The starting design was a 66-residue minibinder modelled against a TlpA family protein disulfide reductase from a Marinimicrobia bacterium, with its third helix and C-terminal tail lying along the target. No binder described here was made or assayed; all structures and outcomes are computational predictions.

Target sequence: MLDSGPVLIDFWALWCAPCMKAMRHLDDLQEKYRDQGLTVLGINLDTERSRSKVRSYIRSKGYGFTVALDPSQESYRRLNGTAMPFTLLVNSTGKIVYRHSGYMPGDEKILESEIQSIITSQERLQ

Starting binder sequence: MSEIEIQLEKLLKKLKDPSVSKAEIKAIGKEGMRLFDELFKESDDEKTIQFYLRFLVAFPKKNSIN

Predicted starting complex, target first:
């Protein structure tokens, strides 16, 4: 994933209504920037008991980004998640260049500008 | 590079192998979790976080729900 460009990581759960709004925008961002190297990874934090509900939800929305489960929430804890949604943008060298908790309308525009900045910097290095 | 980091690099190489089985992926995840528990006891610096991110992002395609 990092070998081909930046990775947008989003931590979410079924009970998190702001996560649901943010994920629509994440799907839009992947579609827009995928050919420029962006990969979007959704990490679900619901318990193991909810696995089938998580799968059904993602299928019903038709989101194209990759979804992985972390029912222990270990990744969220290690990366100092404090509120959901929790969003990280990691550049191709593995460095975190954007870290954000919560979602308010307009946050997706800030996130998109950070994605554009990474892509522009990578093009100048080529 | 510590002994733990060397073992983690070996696990990452196994994950990138296209022939790796689902059983191997689960075993790598379990062992990786154990090794990162030990590594984070030693340090939580940017190098350790960056290593963890490399490991975290290597799993989704092989262990995703979609």
């Amino acid at each position: 994933m990092l070998d081909s460009g930046p990775v947008l990581i989003d931590f979410w759960a079924l009970w998190c209504a702001p996560c649901m709004k943010a994920m629509r925008h994440l799907d839009d961002l992947q579609e827009k920037y995928r050919d420029q190297g962006l990969t979007v990874l959704g990490i679900n934090l619901d318990t193991e008991r909810s696995r089938s509900k998580v799968r059904s939800y993602i299928r019903s929305k038709g989101y194209g980004f990759t979804v992985a489960l972390d029912p222990s929430q270990e990744s969220y804890r290690r990366l100092n998640g404090t509120a959901m949604p929790f969003t990280l943008l990691v550049n191709s060298t593995g460095k975190i260049v954007y870290r954000h908790s919560g979602y308010m309308p307009g946050d997706e525009k800030i996130l998109e500008s950070e994605i554009q900045s990474i892509i522009t910097s990578q093009e100048r290095l080529q | 590079m510590s002994e733990i980091e060397i073992q983690l690099e070996k696990l990452l190489k196994k994950l990138k192998d296209p022939s790796v089985s689902k059983a191997e992926i689960k075993a790598i995840g379990k062992e990786g979790m154990r090794l990162f528990d030990e590594l984070f006891k030693e340090s939580d610096d940017e190098k350790t976080i960056q290593f963890y991110l490399r490991f975290l992002v290597a799993f989704p395609k092989k262990n995703s729900i979609n």

From the third helix, Tyr52, Leu53, Leu56, Val57 and Pro60 met a largely hydrophobic target surface that included Leu41, Ile43, Leu79, Val90 and Ile96. In the tail, Ile65 and Asn66 hydrogen-bonded to the backbone of the target's Val67. The binder's Lys16 and Asp37 formed salt bridges with the target's Asp3 and Arg78, respectively.

The first candidate had aspartate in place of Gln50 and threonine in place of Ile65. The modelled interface deteriorated, and the starting design was kept. Gln50 had only grazed the target's Gly94, while Ile65 had rested against its Val54, Arg55, Val67 and Leu69. Either a new charge or a hydroxyl among nonpolar groups could have been unfavorable, but no reliable pose emerged.

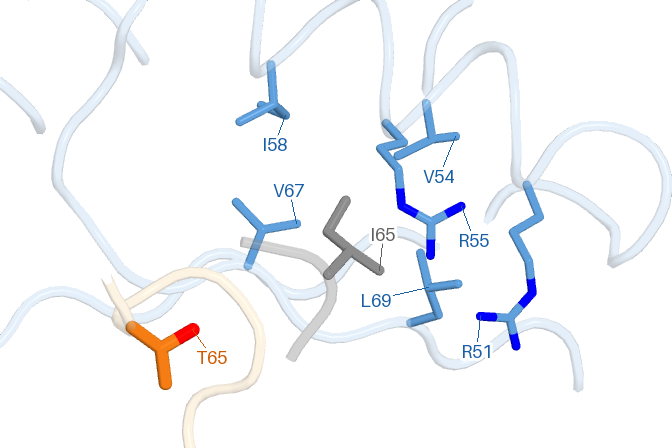
Threonine (new side chain, orange) in place of Ile65 (old, gray), laid onto the earlier pose, with target residues including Val54, Val67 and Leu69 in blue. The close-ups each come from a single predicted structure, whose polar contacts are dashed; the text counts only contacts that most of the models share.

With glutamine in place of Met33 and alanine in place of Ile65, the modelled interface was essentially unchanged, and neither replacement was retained. Ala65 lost the target's Val54 and Arg55 but still touched Val67 and Leu69 and kept the backbone hydrogen bond, suggesting that a large side chain was dispensable here. Gln33, like the methionine, only brushed the target's Glu74 and Arg78.

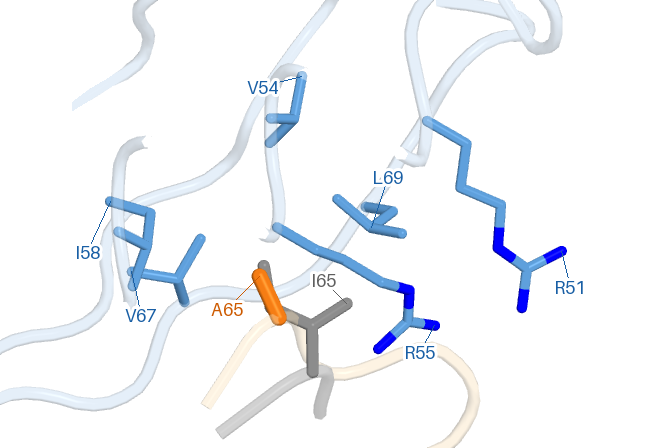
Alanine in place of Ile65, with the target's Val54, Arg55, Val67 and Leu69.

Valine in place of Ala58 improved the modelled interface greatly, and this candidate became the best design so far. Neither residue made a lasting target contact. Elsewhere, the binder's Val57 gained contact with the target's Val7, and the backbone of Ile65 hydrogen-bonded to the target's Arg55. The larger side chain may have adjusted how the third helix sat, although this remains an inference.

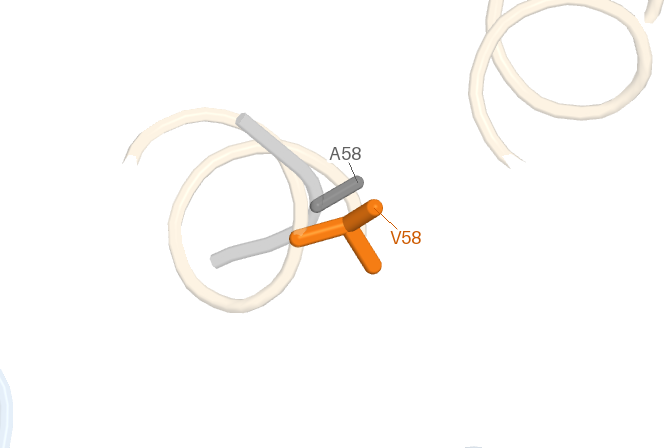
Valine in place of Ala58, with no target residue near enough to be drawn.

Next came isoleucine in place of Asp37 and tryptophan in place of Val57. The modelled interface deteriorated sharply, and both were discarded. No dependable pose was obtained. Isoleucine could not preserve the salt bridge to the target's Arg78, and an indole ring may have been too bulky where valine had met the target's Val7; the two effects could not be separated.

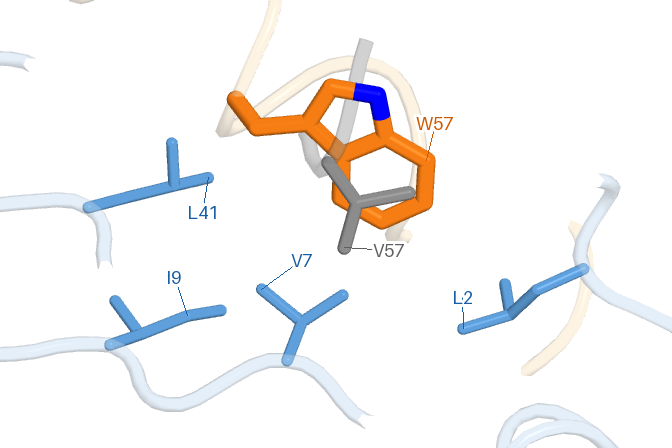
Tryptophan in place of Val57, laid onto the earlier pose, with the target's Leu2, Val7, Ile9 and Leu41.

When isoleucine alone was put in place of Val57, the modelled interface deteriorated, so valine stayed. Ile57 touched the target's Leu2 as well as Val7, and the binder's Pro60 reached the target's Ala68. These added contacts did not explain the decline.

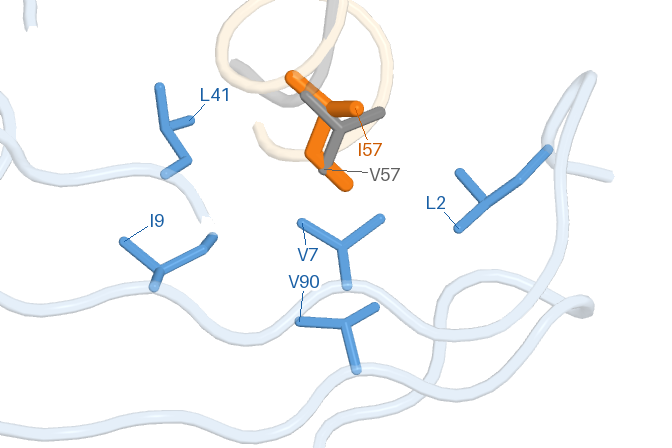
Isoleucine in place of Val57, with the target's Leu2, Val7, Ile9, Leu41 and Val90.

A candidate with tyrosine in place of Lys16 and glutamine in place of Asp37 showed a deterioration of the modelled interface and was set aside. Tyr16 offered the target's Asp3 a hydrogen bond where there had been a salt bridge, and Gln37 no longer engaged the target's Arg78. Loss of charge pairing was a plausible cause, at either site or both.

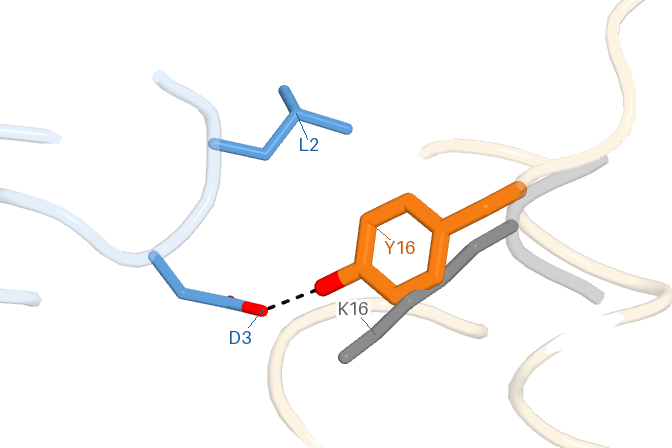
Tyrosine in place of Lys16, with the target's Leu2 and Asp3.

Isoleucine in place of Tyr52, together with alanine in place of Lys61, made the modelled interface deteriorate severely, and the pair was dropped. Tyr52 had hydrogen-bonded to the target's Glu74 and lain against Ser75, Arg78 and Leu79; Lys61 had touched the target's Thr39. The binder now shifted, bringing Ile52 to the target's Ile9, Ile43 and Ser75, and Ala61 to its Val67 and Leu69. The binder's Lys16 lost its salt bridge, and Phe40 left the target's Arg78. The tyrosine may have helped fix the pose, though neither replacement was examined alone.

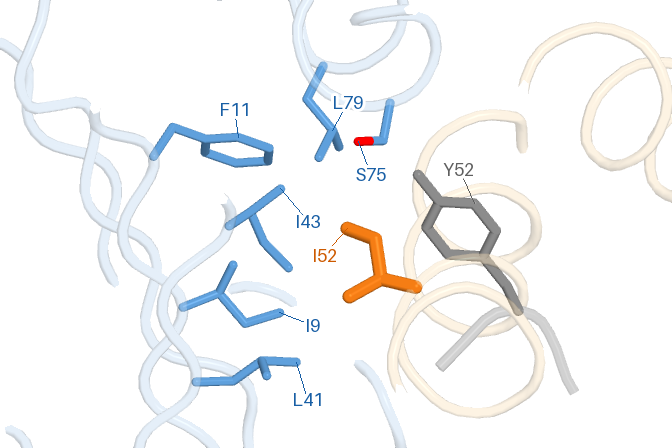
Isoleucine in place of Tyr52, with the old binder laid onto the new pose and the target's Ile9, Ile43, Ser75 and Leu79.

With threonine in place of Ser21 and methionine in place of Pro60, the modelled interface improved, giving a new best design so far that also carried Val58. Position 21 made no steady target contact in either form. Pro60 had touched the target's Leu41, whereas Met60 extended to Ile43, Ala68 and Asp70 as well, while the binder's Leu56 gave up Ile43. A long, flexible side chain plausibly filled this mostly nonpolar patch better, but its contribution was not isolated.

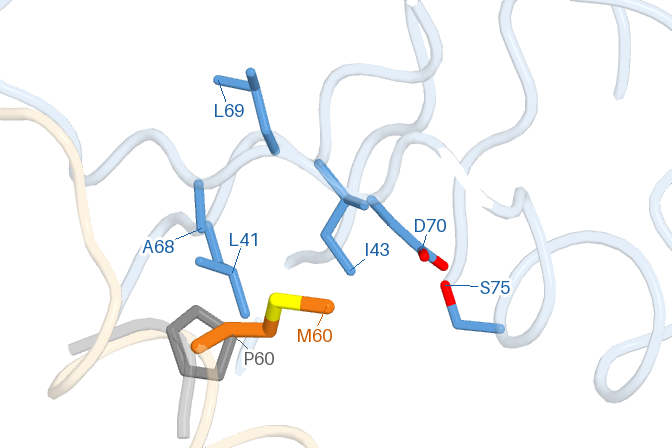
Methionine in place of Pro60, with the target's Leu41, Ile43, Ala68 and Asp70.

Lysine in place of Met33 left the modelled interface much as it was and was not adopted. Both side chains lay against the target's Glu74, and the added positive charge formed no salt bridge in this candidate.

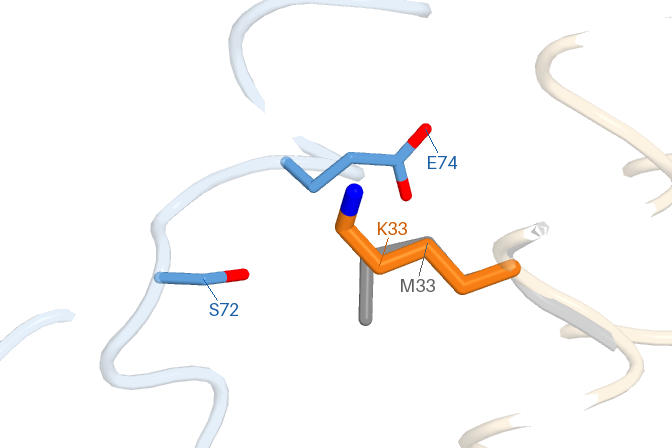
Lysine in place of Met33, with the target's Ser72 and Glu74.

Glutamine was then put in place of both Tyr52 and Met60. A large deterioration of the modelled interface followed, and the best design so far stood. Gln52 touched only the target's Arg78, losing the hydrogen bond to Glu74, and Gln60 kept the target's Leu41 and Ala68 but lost Ile43 and Asp70. New contacts from the binder's Leu56 and Asn63 did not compensate. Polar amides probably substituted poorly for the ring, the methionine or both.

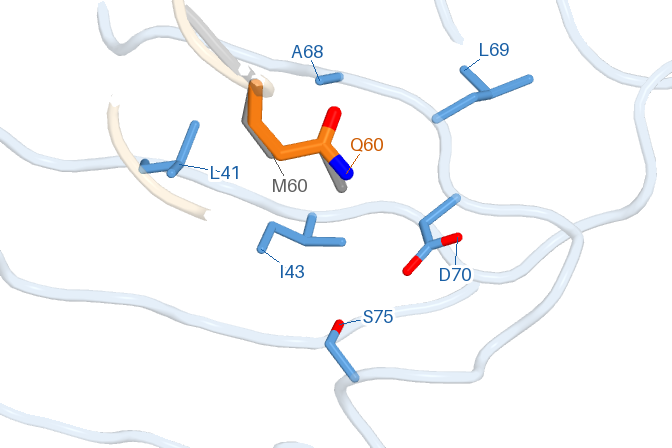
Glutamine in place of Met60, with the target's Leu41, Ile43, Ala68 and Asp70.

Valine in place of Ile25 made no appreciable difference to the modelled interface and was not kept. This second-helix position had no persistent target contact with either side chain.

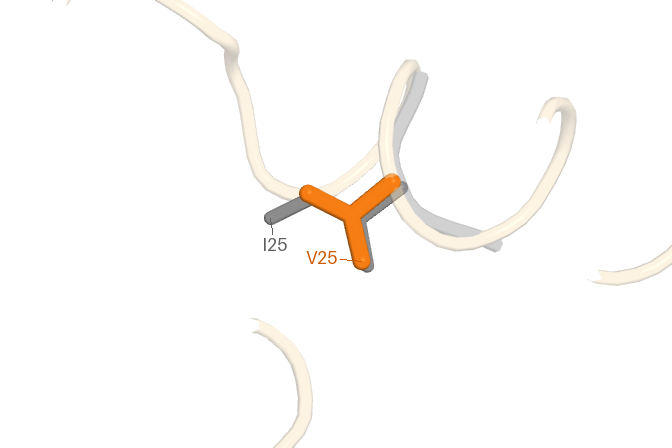
Valine in place of Ile25, with no target residue within drawing range.

For methionine in place of Ser64, the modelled interface held level, and serine remained. The serine had skimmed the target's Thr66, Val67 and Ala68. Methionine settled against Thr66, and the binder's Asn66 gained packing against the target's Val67, without evident benefit.

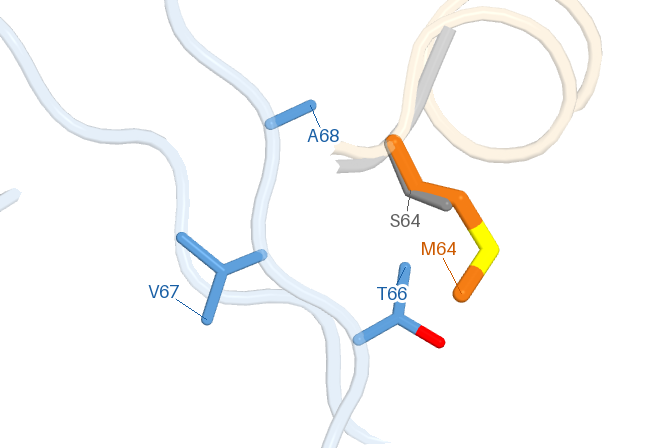
Methionine in place of Ser64, with the target's Thr66, Val67 and Ala68.

Serine in place of Glu46 neither improved nor worsened the modelled interface appreciably, so it was passed over. The glutamate's marginal contact with the target's Lys95 disappeared, suggesting that these opposite charges had contributed little.

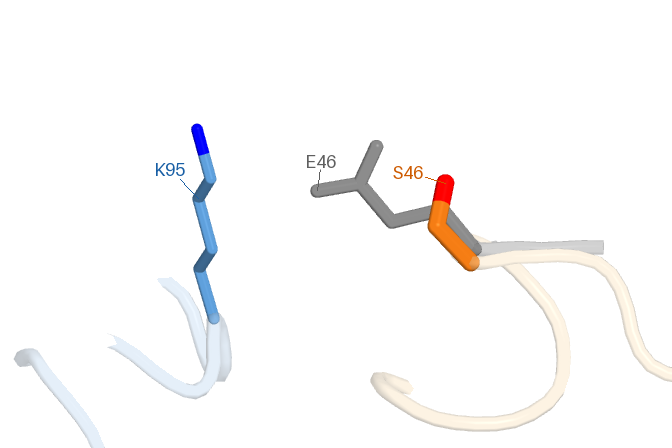
Serine in place of Glu46, with the target's Lys95.

Another candidate combined lysine in place of Met33 with isoleucine in place of Val57. The modelled interface stayed about the same, and neither was carried forward. Lys33 now formed a salt bridge with the target's Glu74, while the binder's Tyr52 lost its hydrogen bond to that residue, so one interaction may have displaced the other. Ile57 touched the target's Leu2, Val7 and Ile9. The earlier cost of isoleucine was not apparent in this setting, but it again brought no advantage.

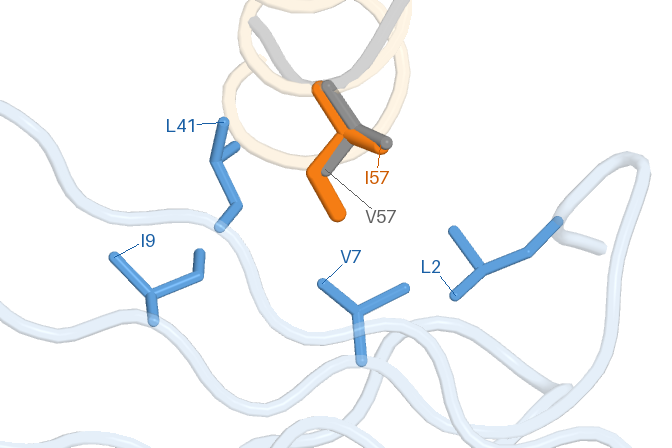
Isoleucine in place of Val57, with the target's Leu2, Val7, Ile9 and Leu41.

With aspartate in place of Glu46, the modelled interface was little affected, and glutamate was retained. The shorter acid made no steady contact with the target's Lys95, a loss that seemed as unimportant as it had with serine.

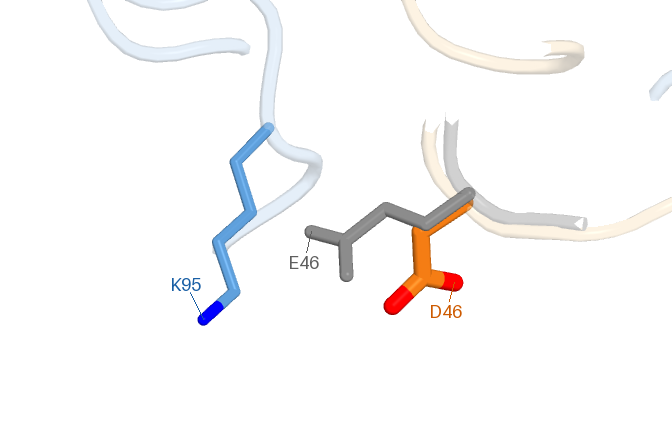
Aspartate in place of Glu46, with the target's Lys95.

Lysine in place of both Arg34 and Ser43 produced no real change in the modelled interface, and neither replacement was kept. These binder positions, in the second helix and the following loop, did not engage the target before or after.

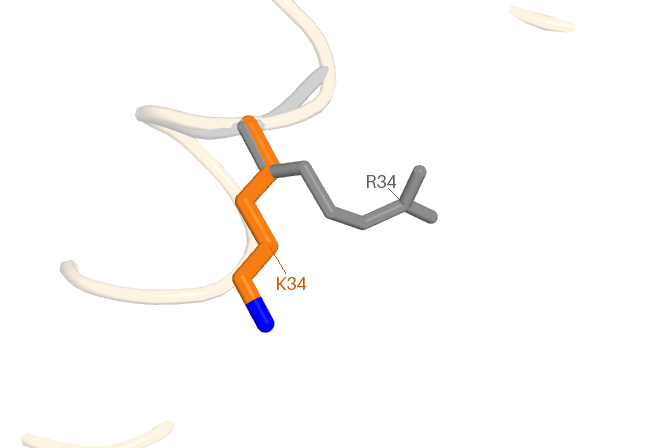
Lysine in place of Arg34, with no target residue close enough to show.

The best design overall carried threonine in place of Ser21, valine in place of Ala58 and methionine in place of Pro60. Its interface was predicted with confidence and was greatly improved over the start.

Final binder sequence: MSEIEIQLEKLLKKLKDPSVTKAEIKAIGKEGMRLFDELFKESDDEKTIQFYLRFLVVFMKKNSIN

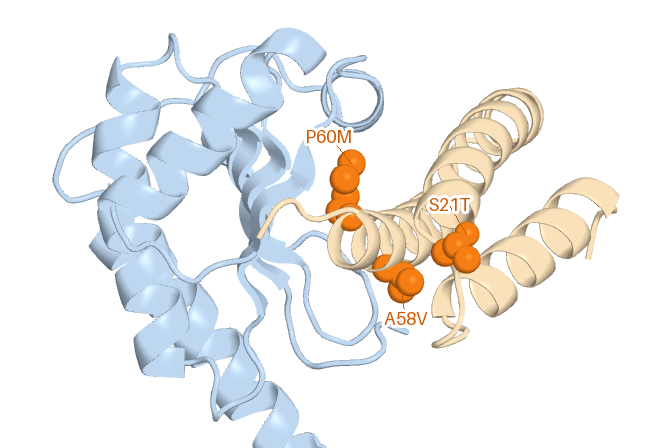
The final complex, with the target in pale blue, the binder in pale orange and side chains that differ from the start as orange spheres.

For this target, the predictions favored a binder helix presenting nonpolar side chains: Leu53 against the target's Leu79, Val90 and Ile96, a compact Val57 against its Val7, and a long Met60 across its Leu41, Ile43 and Ala68. They also favored an aromatic Tyr52 able to hydrogen-bond to the target's Glu74 while covering Arg78 and Leu79. Valine at binder position 58 gave the only gain traceable to a single replacement, despite making no steady target contact. The better designs kept Lys16 and Asp37 opposite the target's Asp3 and Arg78, and the tail bonded to the backbone of its Val67, with isoleucine or alanine at binder position 65.

The predictions gave no support to enlarging Val57. They also disfavored candidates that removed Tyr52, neutralized the salt bridges, put glutamine at position 60, or combined Asp50 with Thr65, although these verdicts rested on paired replacements. The replacements tried at binder positions 25, 33, 34, 43, 46 and 64 offered no predicted gain.